The target was a DUF3024 domain-containing protein, possibly represented here by just one of its domains.

Target sequence: MAPWVYDPQSGGVKIPPRIFDEICKKAEIFASSRAWYPKTQLKLRFKSQFCYVDTFEEGDLRLMPLCRLRHFNQERWSFAVFTYGNERYEPCWFPDGKSEGTLEAALEVCEQFIV

Its site consisted mainly of a loop, flanked by parts of a strand and a helix. The binder was an antibody Fv, made of a heavy and a light variable domain.

Starting design: VH: EVQLQESGPSLVKPSQTLSLTCSVTGDSITDHAWSWIRKFPGNKLEYMGYILGEDFADYHPSLKSRISITRDTSKNQYYLQLNSVTTEDTATYYCARAGFDYWGQGTSVTVSS VL: DIVLTQSPATLSVTPGDSVSLSCRASQSISSTLHWYQQKSHESPRLLIKYGTELLSGIPSRFSGSGSGTDFTLSINSVETEDFGMYFCQQQSPQTVTFGGGTKLEIK

Predicted complex (target, then binder):
């Protein structure tokens, strides 16, 4: 049995720090249109090619992992959803089965996992 | 236009491994997730699993212990391997693009002594 | 697992009748419910995406409705080419399941 599974969408492009605010703004605009907002909110953090998205509830200091986005360019992302049963990020597809899409399309899939 | 075609044996003996190939044209296999679905006698469809990327596949829980889905991007093909088959695995096997808008023709597989 | 229960199992009609096929989910699902037709010796054919979106090339006599747990495929004035199996399918982020099917047959 293999002891470790590769990230199935390997590679990606380091997210330039100069666009972090723009990415956070896109995520906030998306969230502000959703029924769970503002009771549940998103918090983003960046590490190399990845943007990690956590959720938190108003008045709660606890962050809950939601997904990990992989950057190719601002219009091309893949993603993995954090599964609490396996306690790891598992790759997921976009609507219509596509392997890459926009940040907003990834968040639209991931919001189904908000608890 | 996207086309999928299944190929492989039509008869497999119990306890052996069923191996099928899906050949894809009109689309790059890297642009989507790709799935296997089977139809049992009696017209029941069962989703078996998918592959997304080279290293990630996810499977129906009932099959997890004996199924493997892999791909070869240089051939634009993906594969099903189902170990330790029984007569209950007799079915028509389909490959389908995730989103399920394009399906192969299906290939009939009988598991019998 | 999400279970999709289709009813009736068989529906016998005369061409020209209007019919409704039911798909009930065991728990509330998003709008990712899809409908397929499968005729004898053919692969499934996607008719409706996301509960209501008719695919290009599918006759306008087909329509979909519903949300949550109850979804309906309607055929207004059944034609002879419409006889066959109809399946619903749901696509939650981690699961894909098919309903048991409804057979539409000539009376």
């Amino acid at each position: 049995m293999a002891p470790w599974v590769y990230d199935p969408q390997s590679g990606g492009v380091k997210i330039p720090p100069r666009i972090f605010d723009e990415i956070c703004k896109k995520a906030e605009i998306f969230a502000s249109s959703r029924a769970w907002y503002p009771k549940t909110q998103l918090k983003l953090r960046f590490k190399s090619q990845f943007c990690y998205v956590d959720t938190f509830e108003e008045g709660d200091l606890r962050l809950m992992p939601l997904c990990r986005l992989r950057h190719f360019n601002q219009e091309r992302w893949s993603f993995a959803v954090f599964t609490y049963g396996n306690e790891r990020y598992e790759p997921c597809w976009f609507p219509d089965g596509k392997s890459e899409g926009t940040l907003e399309a990834a968040l639209e899939v991931c919001e189904q996992f908000i608890v | 236009e996207v086309q999928l075609q299944e190929s492989g044996p039509s008869l497999v003996k119990p306890s052996q491994t069923l191996s099928l190939t899906c050949s894809v044209t009109g689309d790059s296999i890297t642009d989507h997730a790709w799935s296997w679905i089977r139809k049992f006698p009696g017209n029941k469809l069962e989703y078996m699993g998918y592959i997304l990327g080279e290293d990630f596949a996810d499977y129906h829980p009932s099959l997890k212990s004996r199924i493997s889905i892999t791909r070869d991007t240089s051939k634009n093909q993906y594969y099903l391997q189902l170990n330790s088959v029984t007569t209950e695995d007799t079915a028509t096997y389909y490959c389908a693009r995730a989103g399920f808008d394009y399906w192969g023709q299906g290939t009939s597989v009988t598991v019998s002594s | 697992d999400i279970v999709l229960t289709q009813s009736p199992a068989t529906l016998s009609v005369t061409p020209g009748d209007s019919v409704s096929l039911s798909c009930r989910a065991s728990q509330s699902i998003s709008s990712t419910l899809h409908w397929y037709q499968q005729k004898s010796h053919e692969s499934p054919r996607l008719l409706i995406k996301y509960g209501t979106e008719l695919l290009s090339g599918i006759p306008s006599r087909f329509s979909g409705s519903g949300s949550g747990t109850d979804f309906t495929l309607s055929i207004n004035s059944v034609e002879t080419e419409d006889f066959g199996m109809y399946f619903c399918q749901q696509q939650s982020p981690q699961t894909v399941t098919f309903g048991g099917g409804t057979k539409l047959e000539i009376k």

Nothing was measured at the bench: structures and outcomes alike came from a structure prediction model. Numbering runs sequentially along each chain and follows no antibody scheme. Binder residues are marked heavy or light.

At the start, target Trp93 lay among heavy Ala33, Tyr50, Leu52 and Ala98 and light Gln91. The backbone of heavy CDR-H1 hydrogen-bonded to target Gly97 and Ser99, while light Lys49 and Tyr50 engaged target Asp96. On the flanks, heavy CDR-H2 met the target strand at Glu90 and Pro91, and light CDR-L3 met the target helix at Gln112 and Phe113. Each candidate was made from, and compared with, the current lead, meaning the best design up to that point.

The first candidate carried heavy Phe56Leu in CDR-H2 and scored far below the starting design. The phenylalanine ring had rested against target Glu90 and Pro91. Leucine is also hydrophobic, but it is smaller and has no flat face to lay against a proline. The model could not place this candidate reliably, so there were no new contacts to show why the loss was so large.

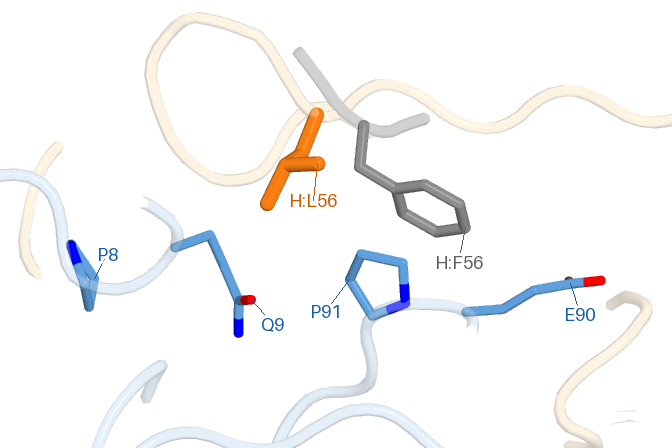
Heavy Phe56Leu, with the old side chain in gray, the new one in orange, and target Pro8, Gln9, Glu90 and Pro91 in blue. Dashes in these pictures mark polar contacts in a single prediction; only those that persist from model to model count as bonds in the text.

With heavy His32Tyr in CDR-H1, predicted binding was improved. Tyrosine lay against target Gly97 and Lys98 just as histidine had, while elsewhere the salt bridge from light Lys49 to target Asp96 disappeared. The larger ring may have covered this stretch of loop better, although the contacts alone did not account for the gain. This candidate became the current lead.

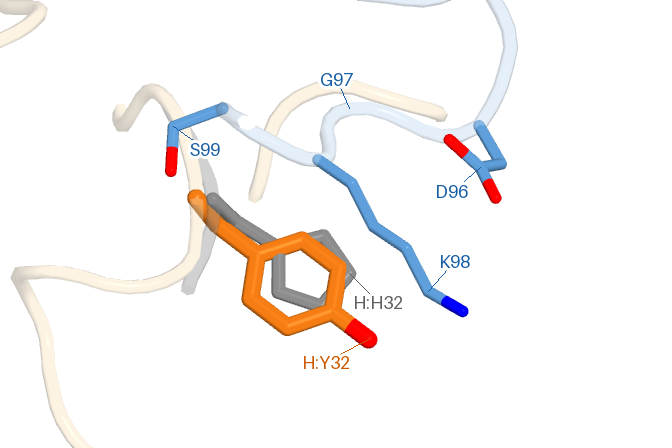
Heavy His32Tyr beside target Asp96, Gly97, Lys98 and Ser99.

Heavy Leu52Phe in CDR-H2, paired with light Val96Phe in CDR-L3, came out far behind. Heavy Leu52 had been nestled against target Pro91, Cys92, Trp93 and Ser99, whereas light Val96 had only grazed Trp93. No dependable complex emerged with the two phenylalanines. Crowding around the tryptophan was a plausible cause, but the changes could not be judged separately here.

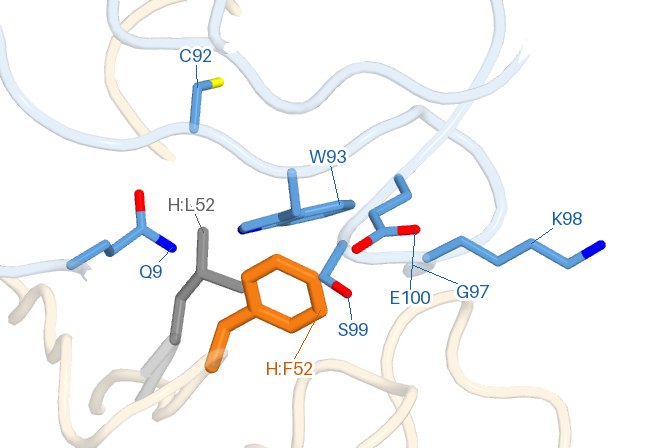
Heavy Leu52Phe laid onto the earlier design's pose, near target Gln9, Cys92, Trp93 and Ser99.

Heavy Gly99Val in CDR-H3 reduced predicted binding. Glycine had made glancing contact with target Trp93, Pro95, Asp96 and Gly97, and valine pressed against Asp96 alone. A branched hydrocarbon offers a carboxylate no polar partner, and it probably took up room that glycine had left for the target loop.

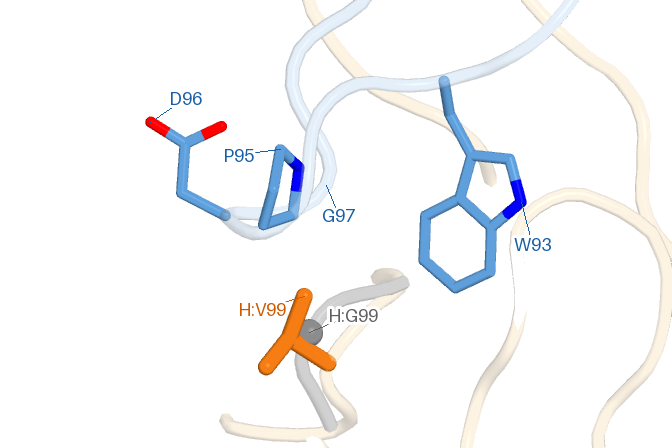
Heavy Gly99Val with target Trp93, Pro95, Asp96 and Gly97.

One position earlier in CDR-H3, heavy Ala98Gly scored below the current lead. Alanine had sat against target Trp93 and Gly97, and glycine only brushed them. Removing the methyl group probably gave up a little hydrophobic contact, and it may also have loosened the binder loop.

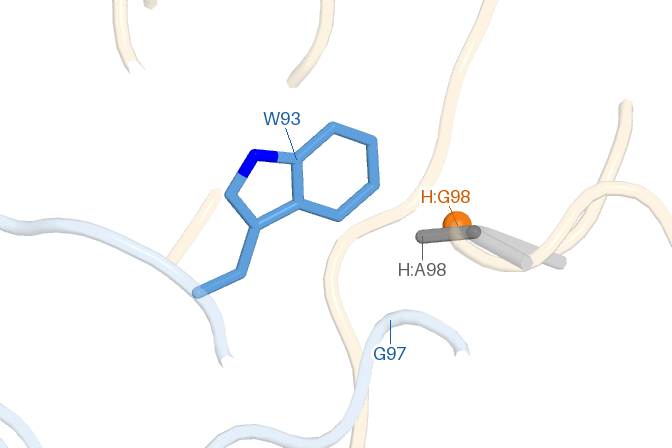
Heavy Ala98Gly next to target Trp93 and Gly97.

Three changes in CDR-H2 came together, heavy Leu52Phe, Gly53Ser and Phe56Asp, and predicted binding was greatly reduced. Heavy Leu52 had fitted against target Pro91 to Trp93 and Ser99, heavy Phe56 had covered target Pro8, Glu90 and Pro91, and heavy Gly53 had lacked a consistent partner. The new placement was too uncertain to read. Added bulk at position 52 and a negative charge near target Glu90 were both possible causes.

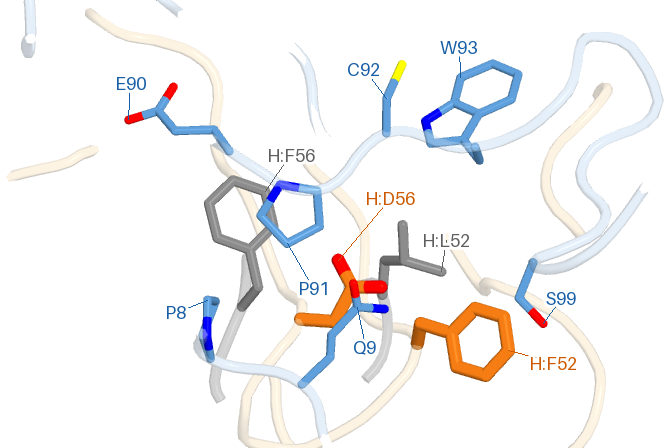
Heavy Leu52Phe and Phe56Asp laid onto the earlier design's pose, near target Pro8, Glu90, Pro91, Trp93 and Ser99.

A candidate combining heavy Asp31Ser, heavy Leu52Phe and light Gln91Ala fell far behind in the prediction. In CDR-H1, heavy Asp31 had bonded to target Ser99 through its backbone, which serine could in principle do too. The other changes enlarged one neighbour of target Trp93 and shortened another, in CDR-L3. That may have spoiled the fit around the indole ring, but the model gave no trustworthy arrangement to confirm it.

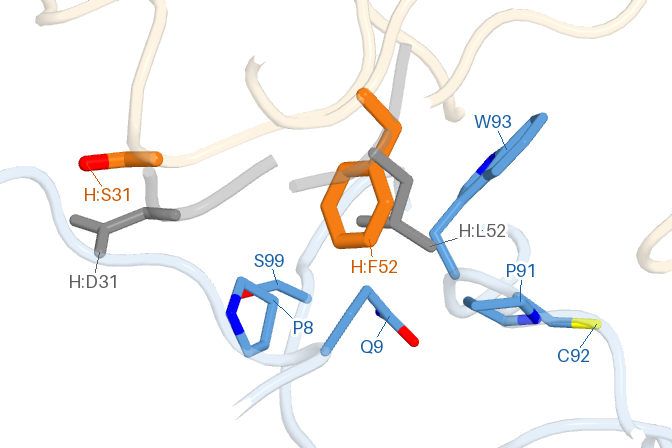
Heavy Leu52Phe and Asp31Ser with target Pro8, Gln9, Pro91, Cys92, Trp93 and Ser99.

Heavy Tyr50Trp and Phe56Met in CDR-H2, together with light Pro93Glu in CDR-L3, scored far below the current lead. Heavy Tyr50 had contacted target Trp93, heavy Phe56 had met target Pro8, Glu90 and Pro91, and light Pro93 had leaned on target Gln112 and Phe113. One ring thus grew, another became a flexible chain, and a rigid proline gave way to a charge. With no reliable complex to inspect, the loss could not be assigned to any one of them.

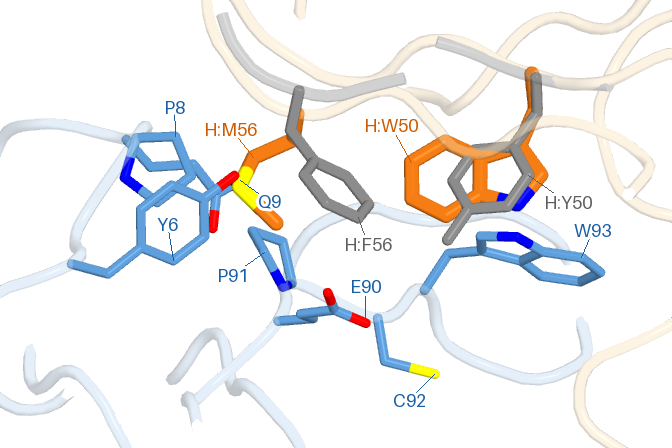
Heavy Phe56Met and Tyr50Trp laid onto the earlier design's pose, near target Pro8, Glu90, Pro91 and Trp93.

When heavy Ala33Leu in CDR-H1 was joined by light Thr32Tyr in CDR-L1, predicted binding was sharply reduced. Heavy Ala33 had touched target Trp93 and shared a main-chain hydrogen bond with target Gly97, while light Thr32 had made no lasting contact. The model found no convincing way to dock this candidate. Where two backbones approach so closely, leucine may have been hard to accommodate, though the tyrosine could also have contributed.

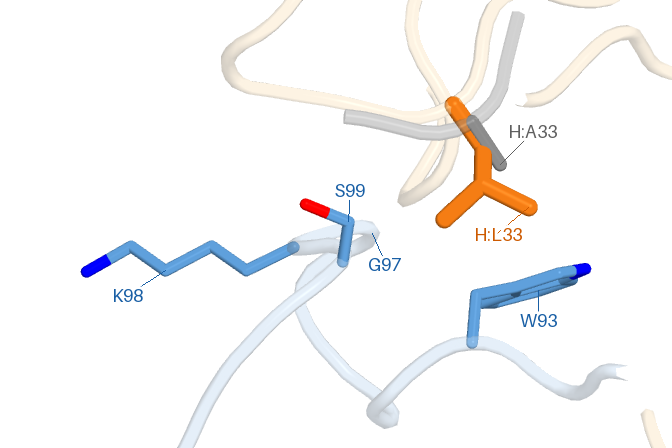
Heavy Ala33Leu laid onto the earlier design's pose, beside target Trp93, Gly97, Lys98 and Ser99.

The next candidate carried heavy Asp31Ser, heavy Asp58Arg and light Gln94Phe, and it came out ahead. Heavy Ser31 kept the backbone hydrogen bonds to target Ser99. In CDR-H2, heavy Asp58 had had no regular partner, but the longer, positive arginine formed a salt bridge with target Glu90. In CDR-L3, light Gln94 had reached only target Phe113, whereas phenylalanine also spread over target Val81, Thr83, Glu90 and Cys92, a patch with much nonpolar surface for a ring to cover.

Elsewhere, heavy Thr30 gained a hydrogen bond to the backbone of target Tyr6 and a contact with target Asp7. Heavy Arg71, in the framework, formed a salt bridge with that same aspartate, and heavy Phe56 lost touch with target Pro8. Charge pairing and wider burial were both likely contributors, though neither was isolated. All three changes were carried forward.

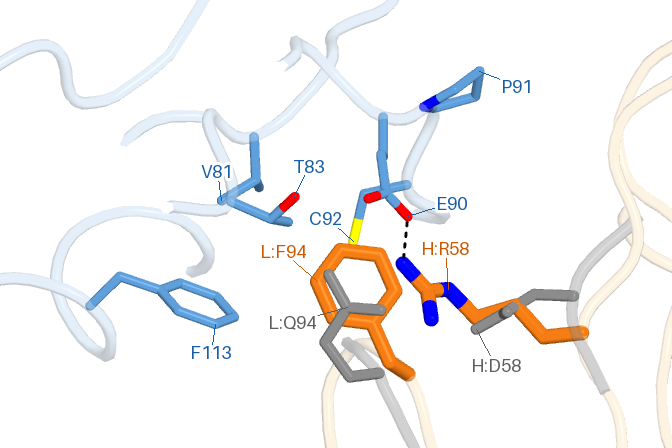
Light Gln94Phe and heavy Asp58Arg with target Val81, Thr83, Glu90, Pro91, Cys92 and Phe113.

On this background, heavy Ala33Leu, heavy Glu54Gly and light Thr32Tyr greatly reduced predicted binding. Heavy Ala33 had still been held against target Trp93 and Gly97, heavy Glu54 in CDR-H2 had skimmed target Asp7, and light Thr32 had no settled contact. The resulting complex was too uncertain to interpret. The leucine and tyrosine had now fared badly together twice, which cast suspicion on the pair without separating its members.

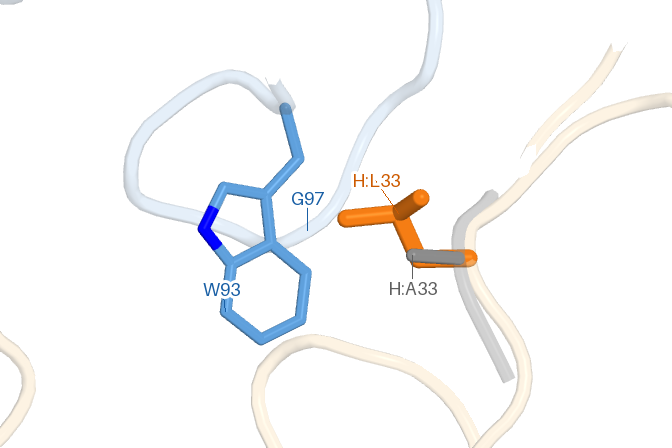
Heavy Ala33Leu laid onto the earlier design's pose, next to target Trp93 and Gly97.

Heavy Ala98Gly was then made in the current lead, and predicted binding was essentially unchanged. Alanine's contacts with target Trp93 and Gly97 gave way to faint ones with Trp93, Asp96 and Gly97. The methyl group seemed to matter less than before, perhaps because the interface had broadened elsewhere. Alanine was retained.

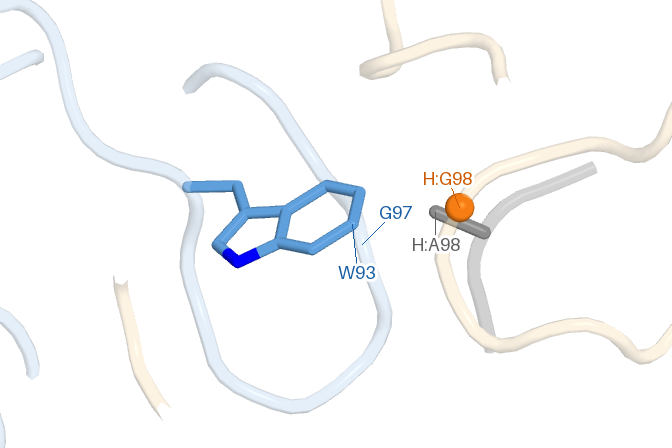
Heavy Ala98Gly with target Trp93 and Gly97.

Light Val96Phe, made alone, scored below the current lead. Valine at this CDR-L3 position had by now settled against target Trp93. Phenylalanine met the same residue and gained no other partner, while heavy Thr30 lost its contact with target Asp7. The extra bulk may have nudged the Fv enough to disturb another part of the interface.

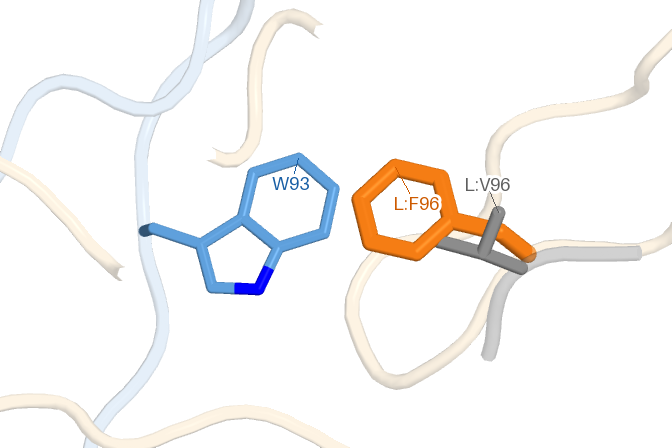
Light Val96Phe beside target Trp93.

Heavy Tyr50His and Phe56Ser, both in CDR-H2, improved predicted binding. Histidine preserved the contact with target Trp93 using a smaller ring, and serine kept target Pro91 while giving up Glu90. Heavy Leu52 no longer touched target Trp93, which gained a hydrogen bond from the backbone of light Ser92. The smaller residues may have let the tryptophan settle toward the light chain. A ring at heavy 56 was evidently dispensable in this setting, although the contacts did not explain why leucine had done so poorly in the starting design. Both changes entered the current lead.

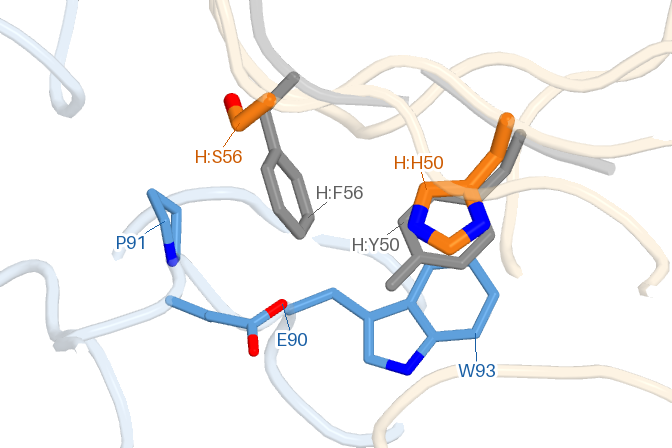
Heavy Phe56Ser and Tyr50His with target Glu90, Pro91 and Trp93.

A candidate with heavy Ala33Leu, the reversion His50Tyr and Gly99Val, one change in each heavy CDR, came out far behind. Heavy Leu33 kept its contact with target Trp93 and its backbone bond to Gly97, and now also pressed on that glycine. Heavy Tyr50 met target Trp93 as histidine had, and heavy Val99 bore on target Asp96 where glycine had passed lightly.

The binder shifted as a whole. Heavy Tyr47 and Arg58 reached target Trp4 and heavy Tyr59 reached target Val5, but heavy Thr30 lost target Tyr6 and Asp7, and heavy Tyr32 lost target Gly97. Three enlargements around one target loop probably displaced the Fv, and the new contacts did not make up for it.

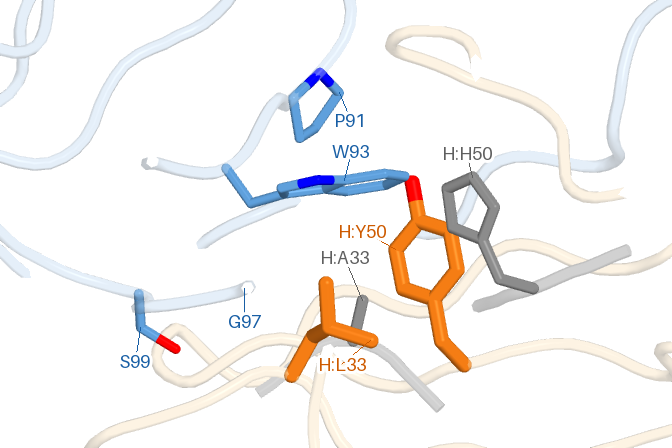
Heavy Ala33Leu and His50Tyr with target Pro91, Trp93, Gly97 and Ser99.

With heavy Tyr32Phe, heavy Ala98Lys and light Thr95Ala, predicted binding was steeply reduced. Heavy Tyr32 had covered target Gly97 and Lys98, heavy Ala98 had adjoined target Trp93 and Gly97, and light Thr95 in CDR-L3 had scarcely reached the tryptophan. No credible placement was obtained. A long, charged lysine in alanine's small space seemed the likeliest cause, but it was never tested alone.

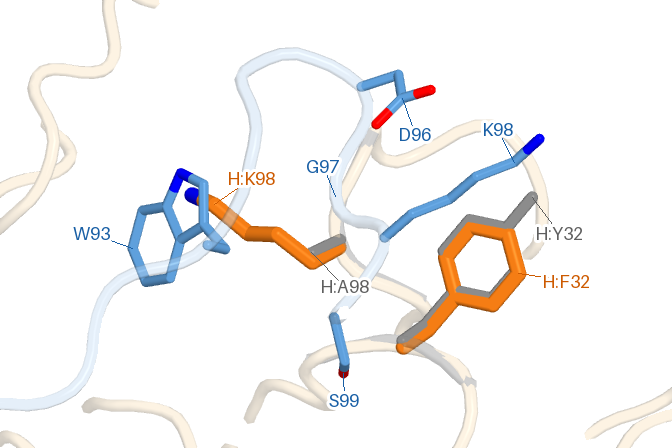
Heavy Tyr32Phe and Ala98Lys with target Trp93 and Asp96 through Ser99.

Heavy Leu52Phe by itself scored far below the current lead. Phenylalanine kept leucine's contacts with target Gln9, Pro91, Cys92 and Ser99 and added Trp93. Hydrogen bonds appeared from the heavy Tyr32 backbone to target Ser99 and from light Tyr50 to target Asp96, and light Pro93 reached target Cys92. However, light Gln91 and Ser92 lost their hydrogen bonds to target Pro95 and Trp93, respectively, and heavy Ala98 parted from target Gly97. The ring appeared to unseat the target loop despite the added contacts, consistent with the poor showing of every candidate that carried it.

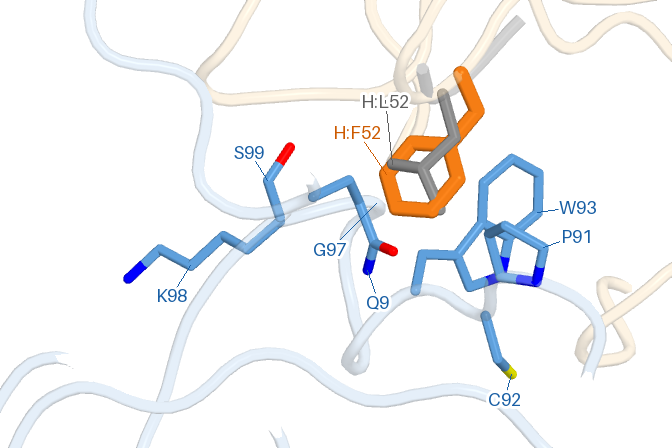
Heavy Leu52Phe among target Gln9, Pro91, Cys92, Trp93 and Gly97 through Ser99.

The best design overall was therefore the one carrying heavy Asp31Ser, His32Tyr, Tyr50His, Phe56Ser and Asp58Arg, with light Gln94Phe. It came out far ahead of the start in the prediction, and its interface was modelled with confidence.

Final design: VH: EVQLQESGPSLVKPSQTLSLTCSVTGDSITSYAWSWIRKFPGNKLEYMGHILGEDSARYHPSLKSRISITRDTSKNQYYLQLNSVTTEDTATYYCARAGFDYWGQGTSVTVSS VL: DIVLTQSPATLSVTPGDSVSLSCRASQSISSTLHWYQQKSHESPRLLIKYGTELLSGIPSRFSGSGSGTDFTLSINSVETEDFGMYFCQQQSPFTVTFGGGTKLEIK

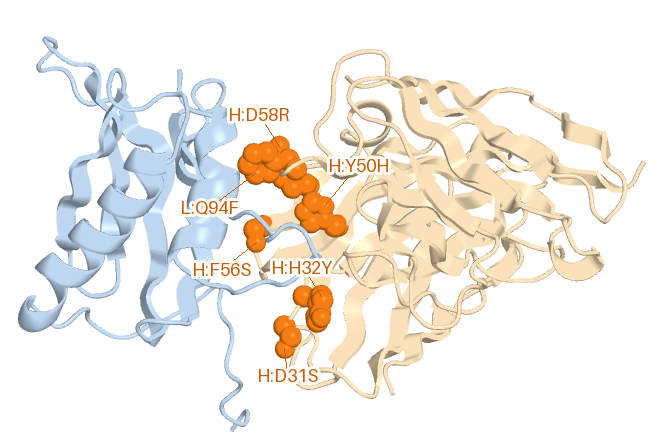
The whole final complex, with the target in pale blue, the binder in pale orange and the side chains that differ from the start as orange spheres.

For this target, the predictions favored surrounding its Trp93 with modestly sized side chains: heavy Ala33, His50 and Ala98, and light Gln91 and Val96. Backbone hydrogen bonds from heavy CDR-H1 and light CDR-L3 held the target loop, with heavy Tyr32 over target Gly97 and Lys98 and heavy Leu52 beside target Pro91 and Cys92. Around this core, they favored an aromatic ring at light 94 near target Phe113, a positive charge at heavy 58 facing target Glu90, and a small serine at heavy 56 alongside heavy His50, though each arrived with other changes. Heavy Thr30 and Arg71 extended the modelled interface to target Tyr6 and Asp7.

What the predictions disfavored most consistently was added bulk close to target Trp93. Single changes showed this for phenylalanine at heavy 52 or light 96 and for valine at heavy 99, and combinations suggested it for leucine at heavy 33, tryptophan at heavy 50 and lysine at heavy 98. Trimming heavy Ala98 to glycine brought no gain either, so the preferred design kept a snug fit around the tryptophan and placed its larger new side chains farther out.